# Fitting a Helical Minibinder to a Sigma Factor Surface

A surface that mixes aromatic rings with carboxylates poses two chemical problems at once: nonpolar groups must be covered closely, while charged groups must keep access to water or find polar partners. The target here, the RNA polymerase sigma factor 70 region 4 type 2 domain-containing protein from Candidatus Rhodoluna planktonica, presented such a surface to an 80-residue minibinder.

Target sequence: MDDARFVAIYREHSIKMSAFISRRAEMSDVEDLVADAFEIAWRKRNQAPVDNELGWLFTIANFVLANYQRKKMRRSRLLSLFSPEIAAPSAELVALKDFELAQAYRHLTSTEQQLIGLVYFDGLSVADAATVLKISPNAASIRLTRARAKLAAQLKGENQSQKIES

Starting binder sequence: QKKKKKEERREDLKVMMEFLRKLMRRLRRKRDRIIKMGKESKKGGTSEEDQKRIRAALKKLERKLKRLKKMYKEIIKSFE

Predicted complex (target, then binder):
């Protein structure tokens, strides 16, 4: 990737990158994490695949986030001795928005949940989400279709199991 | 067409340079706070482990500043 192309990618996608990171990190850390991702991408810009630059960039962002989340989990264990609210993870807060949707979401596999998150909450294309998860675009498309079908079935299936007692 | 393309490149560069300058200013302030914390820790009898953490944080931060300064200079040079 040449230098003019790199700077153009930053201009075009830095906002999407910030939004992606902001859903997975504390607000005060977002700008630093974006900078970490773009600094790594700059150093490795000659390794960027010519046909998948954006997917490659988001793979770097996901690596930065994974490292950040591991460090934060270690600190959270210590802080739970002093502040239980920090130990009450955001997963419970997400589930409070819509009980039926949260239940349907829990029936998805980990890969299905990640695909739903990357595509619908983060606004990535199916191809870019596939790159982040290290699966083929075709496999990502199939799994996303299955995930949507599972969500639709769970949201319509109010007669599931709760009525079998009679 | 040529003039429009040159203007886009100049605007792209301006946005990137402003981001790098803002980030380096923020990291310098963070460095200055850690240095101040290190001086106060020596006065307050802070543990050797905490002083080691402060030194490690400074070293990591200075490496990051050095890399960003290098990136800044390289990008400017390629747009000469």
């Amino acid at each position: 990737m040449d230098d003019a192309r790199f700077v153009a990618i930053y201009r075009e996608h830095s906002i999407k990158m910030s939004a992606f990171i902001s859903r997975r990190a504390e607000m005060s850390d977002v700008e630093d994490l974006v900078a970490d991702a773009f600094e790594i991408a700059w150093r490795k810009r000659n390794q960027a695949p010519v046909d998948n630059e954006l997917g490659w960039l988001f793979t770097i962002a996901n690596f930065v986030l994974a490292n950040y989340q591991r460090k934060k989990m270690r600190r959270s264990r210590l802080l739970s001795l002093f502040s239980p609210e920090i130990a009450a993870p955001s997963a419970e807060l997400v589930a409070l928005k819509d009980f039926e949707l949260a239940q349907a979401y829990r029936h998805l596999t980990s890969t299905e949940q990640q695909l739903i998150g990357l595509v619908y909450f983060d606004g990535l294309s199916v191809a870019d989400a596939a790159t982040v998860l290290k699966i083929s675009p075709n496999a990502a498309s199939i799994r996303l279709t299955r995930a949507r079908a599972k969500l639709a079935a769970q949201l319509k299936g109010e007669n599931q199991s709760q009525k079998i007692e009679s | 067409q040529k003039k429009k393309k040159k203007e886009e490149r100049r605007e792209d560069l301006k946005v990137m340079m402003e981001f790098l300058r803002k980030l380096m200013r923020r990291l310098r302030r963070k460095r200055d706070r850690i240095i101040k914390m290190g001086k106060e820790s020596k006065k307050g009898g802070t543990s050797e482990e905490d002083q080691k953490r402060i030194r490690a944080a400074l070293k990591k931060l200075e490496r990051k500043l050095k890399r960003l300064k290098k990136m800044y200079k390289e990008i400017i040079k390629s747009f000469e």

All structures and binding outcomes described here were predicted by computer, not measured. Each candidate was made from the best design so far, and its mutations were carried forward only if they improved on it.

## Helix 2 and its partner helix

The first candidate changed binder serine 78 to arginine, and with this mutation applied, predicted binding was reduced. Near the end of helix 2, the serine had rested against target Asp3 and formed a hydrogen bond with it. Arginine can pair with aspartate, but its length may have been unsuitable at such close range. The candidate could not be placed reliably on the target, so its contacts were unknown.

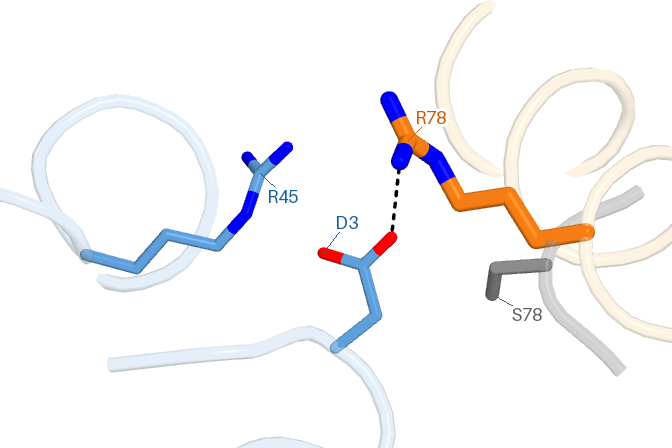
Binder serine 78 to arginine is shown with the old side chain in gray, the new one in orange, and target Asp3 and Arg45 in blue. Only one of the repeated predictions is pictured each time, with dashes for its possible hydrogen bonds; a bond that most other predictions lack is treated as absent in the text.

Changing binder aspartate 12 to glutamate, methionine 71 to leucine and isoleucine 75 to leucine was predicted to disfavor complex formation strongly. On helix 1, Asp12 had formed a salt bridge with target Arg11 and touched target Val7 and Ala8. On helix 2, Met71 and Ile75 had both leaned on target Trp42. Each mutation preserved chemical class but altered shape, and no dependable complex emerged to show which mattered.

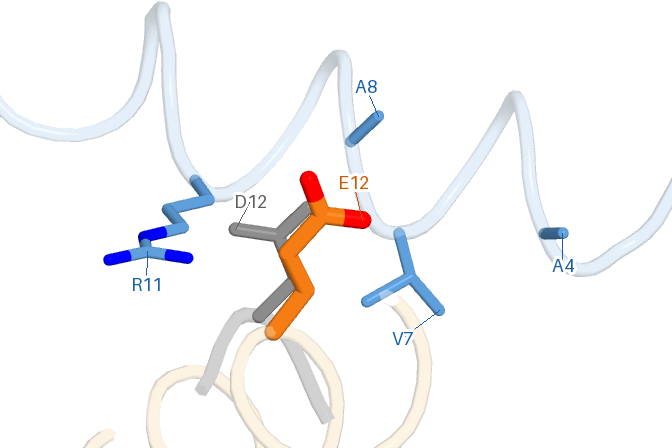
Binder aspartate 12 to glutamate is shown beside target Ala4, Val7, Ala8 and Arg11.

For binder lysine 64 to histidine, the computed effect on binding was strongly negative. This helix 2 lysine had formed a salt bridge with target Asp36. Histidine is shorter and mostly uncharged at neutral pH, so loss of that pairing was a plausible cause, although the binding geometry remained unresolved.

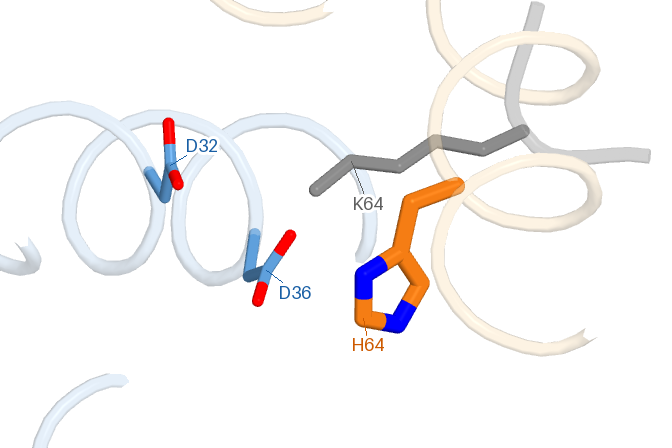
Binder lysine 64 to histidine is shown near target Asp32 and Asp36.

## Helix 1 between the aromatic and acidic patches

With binder glutamate 11 changed to isoleucine, phenylalanine 19 to leucine and phenylalanine 79 to lysine, binding was expected to be greatly reduced. Binder Phe19 had covered target Tyr10 and Ala35, while binder Phe79 had lain against target Asp3, Ala4 and Val7. The glutamate had only grazed target Arg11. Removing both rings may have cost nonpolar packing, but there was no trustworthy structure to confirm it.

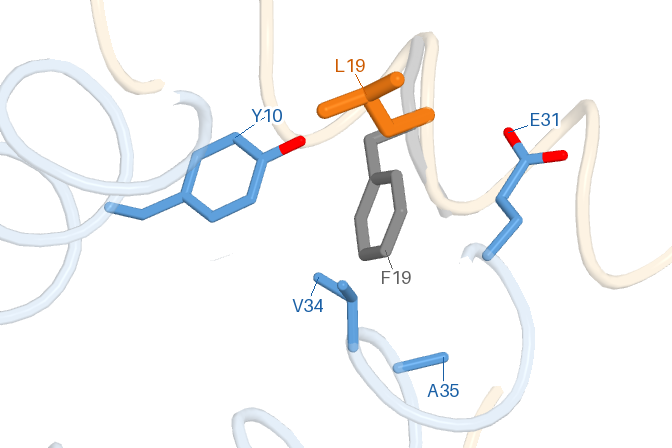
Binder phenylalanine 19 to leucine is overlaid on the earlier design's pose, near target Tyr10, Val34 and Ala35.

Mutating binder glutamate 11 to phenylalanine, lysine 22 to methionine and arginine 67 to leucine strongly disfavored the modelled complex. Binder Lys22 had paired with target Glu31, and binder Arg67 had rested on target Glu39. The candidate found no convincing placement, perhaps because nonpolar side chains are poor partners for these carboxylates.

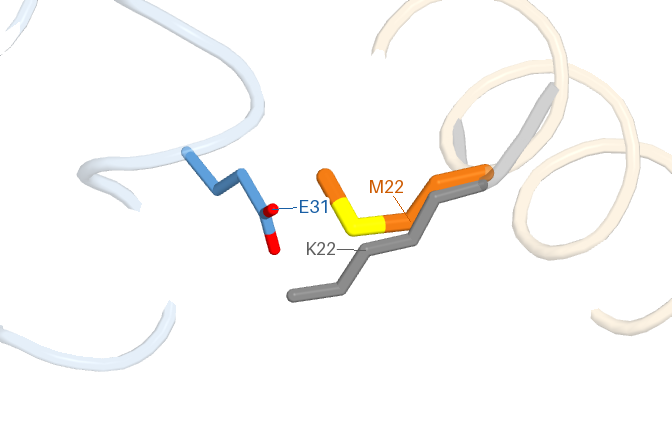
Binder lysine 22 to methionine is overlaid on the earlier design's pose, beside target Glu31.

The combination of binder phenylalanine 19 to leucine, lysine 64 to aspartate and arginine 67 to tyrosine had a large negative effect on predicted binding. It removed the ring from target Tyr10, took a positive charge away from target Glu39, and replaced the partner of target Asp36 with another acid. Charge repulsion was a reasonable suspect, but the new contacts could not be established.

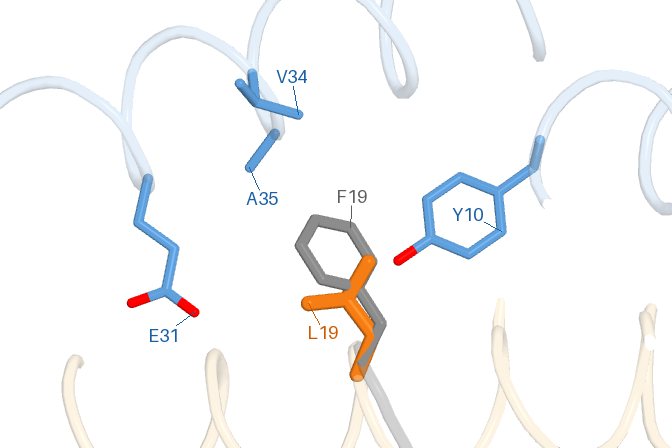
Binder phenylalanine 19 to leucine is superimposed on the earlier design's pose, with target Tyr10, Glu31, Val34 and Ala35.

With binder leucine 23 changed to serine, predicted binding was greatly enhanced. The leucine had pressed against target Ala35, which the serine only brushed. Farther along helix 1, Arg26 gained a hydrogen bond to the backbone of target Glu31 and packed against target Asp32, while binder Lys30 formed a salt bridge with that same aspartate. A small polar side chain may have let the helix settle against the acidic patch. This candidate became the best design so far.

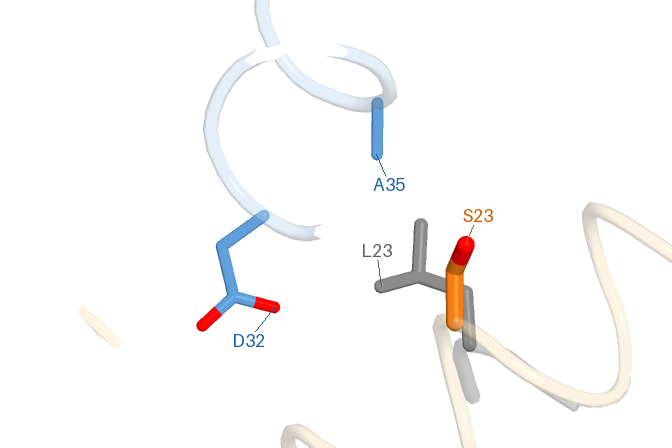
Binder leucine 23 to serine is shown beside target Asp32 and Ala35.

## The aromatic center

Changing binder lysine 3 to alanine, phenylalanine 19 to histidine and methionine 71 to phenylalanine was expected to disfavor complex formation strongly. Position 3 made no lasting contact in either form. The histidine added hydrogen bonds to target Tyr10 and the backbone of target Glu31, and the new phenylalanine reached target Phe38. However, binder Arg26 lost its backbone hydrogen bond, and helix 1 gave up some packing against target Ala8 and Tyr10.

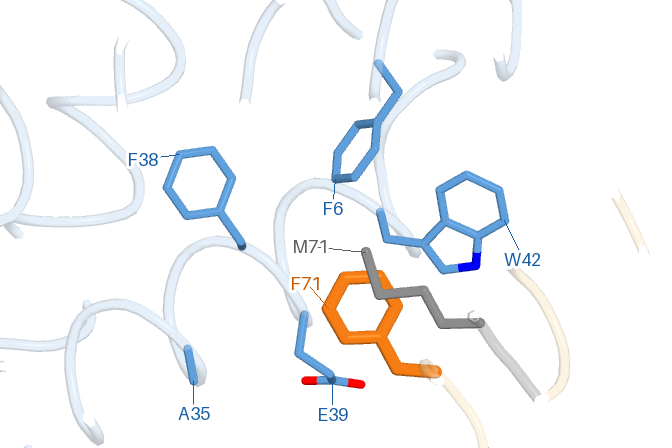
Binder methionine 71 to phenylalanine is shown among target Phe6, Phe38, Glu39 and Trp42.

The computed effect of binder methionine 71 to phenylalanine alone was strongly negative. The ring kept methionine's contacts with target Phe6, Glu39 and Trp42 and added target Phe38. Yet binder Asp12 lost its packing against target Val7 and Ala8, and binder Val15 parted from target Tyr10. The rigid ring apparently gained local contact at the expense of the other helix's fit.

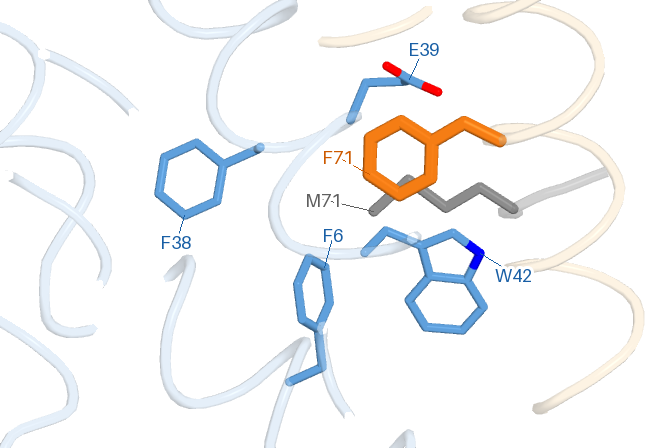
Binder methionine 71 to phenylalanine is shown with target Phe6, Phe38, Glu39 and Trp42.

With binder phenylalanine 19 changed to histidine, lysine 22 to arginine and lysine 64 to arginine, modelled binding was greatly reduced. Binder Arg22 formed a salt bridge with target Glu31, which the lysine no longer made, and binder Arg64 preserved the bridge to target Asp36. The histidine hydrogen-bonded to target Tyr10 but left target Val34 and Ala35, and binder Asp12 and Val15 again lost packing. The added polar contacts seemingly could not repay these losses.

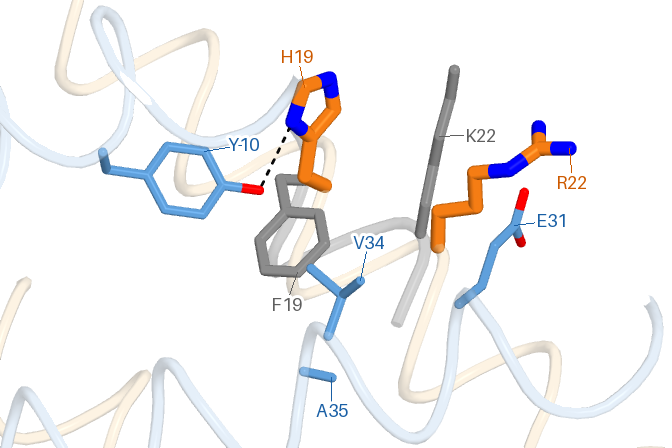
Binder phenylalanine 19 to histidine and lysine 22 to arginine are shown with target Tyr10, Glu31, Val34 and Ala35.

Mutating binder glutamate 11 to glutamine, leucine 27 to glutamine and leucine 68 to phenylalanine left predicted complex formation essentially unaffected. Binder Gln27 gained a hydrogen bond to target Asp32, and binder Phe68 reached target Ala35 while staying on target Glu39. Position 11 loosened its contact with target Arg11. These changes may have been minor or may have cancelled out, and none was carried forward.

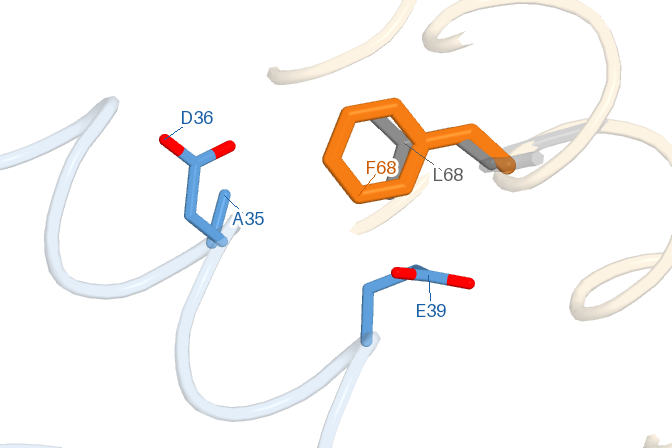
Binder leucine 68 to phenylalanine is shown near target Ala35, Asp36 and Glu39.

## Along the target's amino-terminal helix

For binder arginine 9 to leucine, glutamate 11 to glutamine and aspartate 12 to leucine, the predicted effect on binding was strongly negative. Binder Arg9 had only skimmed target Ala4, whereas both acids had contacted target Arg11. Leucine could offer that arginine neither the aspartate's salt bridge nor a side-chain hydrogen bond. This was a possible explanation, though no reliable bound structure was obtained.

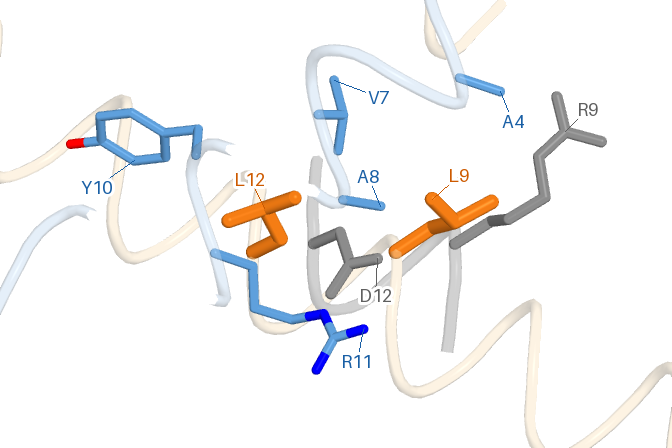
Binder aspartate 12 to leucine and arginine 9 to leucine are shown near target Ala4, Val7, Ala8 and Arg11.

With binder aspartate 12 changed to asparagine, leucine 13 to alanine and methionine 16 to leucine, predicted binding was enhanced. The asparagine replaced the salt bridge to target Arg11 with a hydrogen bond, suggesting that a neutral polar partner sufficed. Binder Leu16 kept methionine's packing against target Phe6 and Tyr10 but not Val7, which binder position 13 still only grazed. The contacts did not explain the gain, and no single mutation could be credited. All three joined Ser23 in the best design so far.

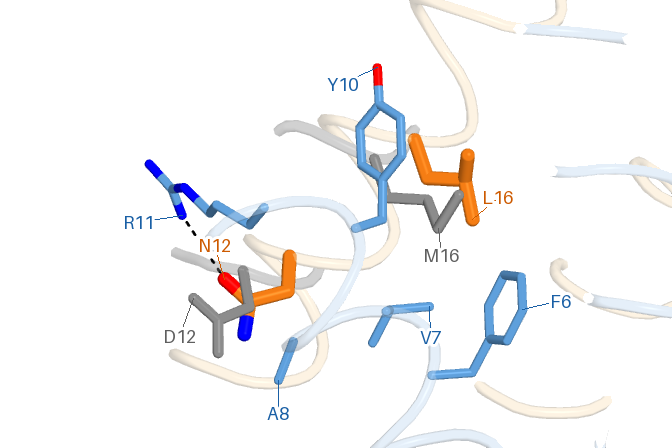
Binder aspartate 12 to asparagine and methionine 16 to leucine are shown with target Phe6, Val7, Tyr10 and Arg11.

## The central contacts and their flanks

Changing binder phenylalanine 19 to histidine, arginine 33 to lysine and aspartate 50 to isoleucine was predicted to disfavor complex formation. Positions 33 and 50 had no persistent target contact before or after. The histidine hydrogen-bonded to target Tyr10 and the backbone of target Glu31 but lost packing against target Ala35, making it the likeliest cause.

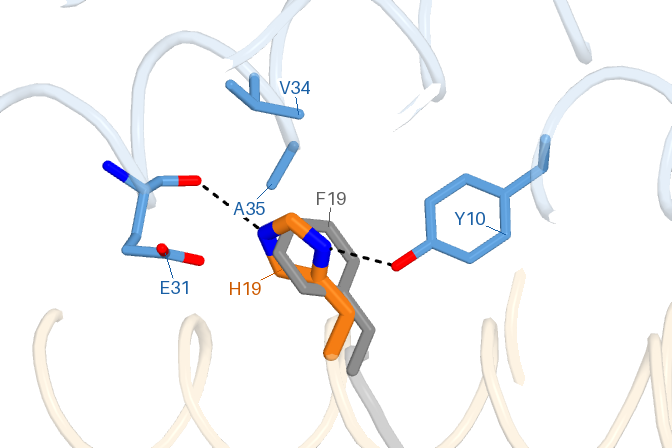
Binder phenylalanine 19 to histidine is shown among target Tyr10, Glu31, Val34 and Ala35.

The modelled effect of binder leucine 16 to valine, phenylalanine 19 to valine and glutamate 74 to tyrosine was strongly negative. Binder Leu16 and Phe19 had both lain against target Tyr10, and binder Glu74 had hydrogen-bonded to target Trp42. Valine has less reach and a weaker preference for helices, either of which may have mattered, but the candidate's placement was too uncertain to tell.

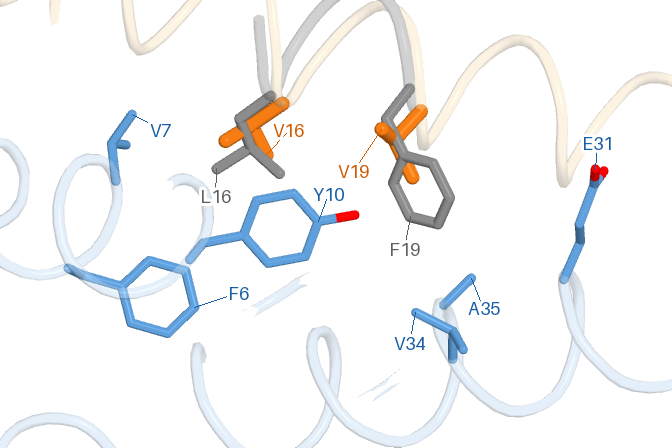
Binder phenylalanine 19 to valine and leucine 16 to valine are shown with target Phe6, Tyr10, Val34 and Ala35.

With binder serine 23 changed to arginine, arginine 26 to asparagine and methionine 71 to tryptophan, binding was expected to be greatly reduced. Binder Arg23 paired with target Asp32, but position 26 lost its salt bridges to target Glu31 and Asp32. The tryptophan reached target Phe38, while binder Leu68 and Glu74 lost packing against target Glu39 and Trp42, respectively. Added bulk may again have disturbed neighboring contacts.

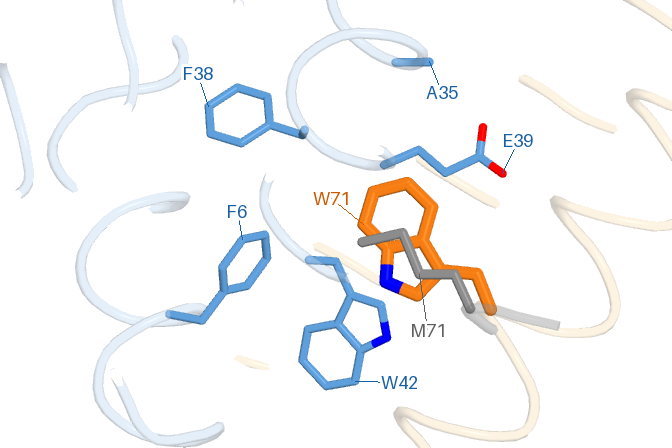
Binder methionine 71 to tryptophan is shown among target Phe6, Phe38, Glu39 and Trp42.

## The interface as a whole

The best design overall combined leucine 23 to serine with aspartate 12 to asparagine, leucine 13 to alanine and methionine 16 to leucine. Its interface was modelled with confidence, and its predicted binding was far better than that of the starting design.

Final binder sequence: QKKKKKEERRENAKVLMEFLRKSMRRLRRKRDRIIKMGKESKKGGTSEEDQKRIRAALKKLERKLKRLKKMYKEIIKSFE

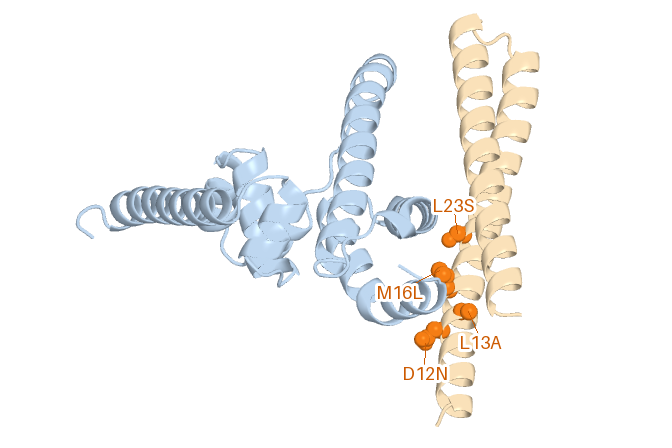
The final complex is shown with the target in pale blue, the binder in pale orange, and the side chains that differ from the start as orange spheres.

The predictions favored a nonpolar center of closely matched size. On binder helix 1, Val15, Leu16 and Phe19 gathered around target Tyr10. On helix 2, flexible Met71 lay against target Phe6 and Trp42, Ile75 also met that tryptophan, and Phe79 covered target Ala4 and Val7. Every candidate that replaced binder Phe19 or Met71 fared worse, although only methionine 71 to phenylalanine was tested alone.

Around this center, the predictions favored complementary polar groups. Positive binder Arg26, Lys30 and Lys64 faced the target's acidic Glu31, Asp32 and Asp36, with a small serine nearby at binder position 23. Binder Asn12, Glu74 and Ser78 supplied hydrogen bonds to target Arg11, Trp42 and Asp3, respectively. The changes to avoid, on this evidence, were bulky residues at binder positions 23, 71 and 78, loss of positive charge opposite the acidic patch, and new contacts bought at the cost of existing packing.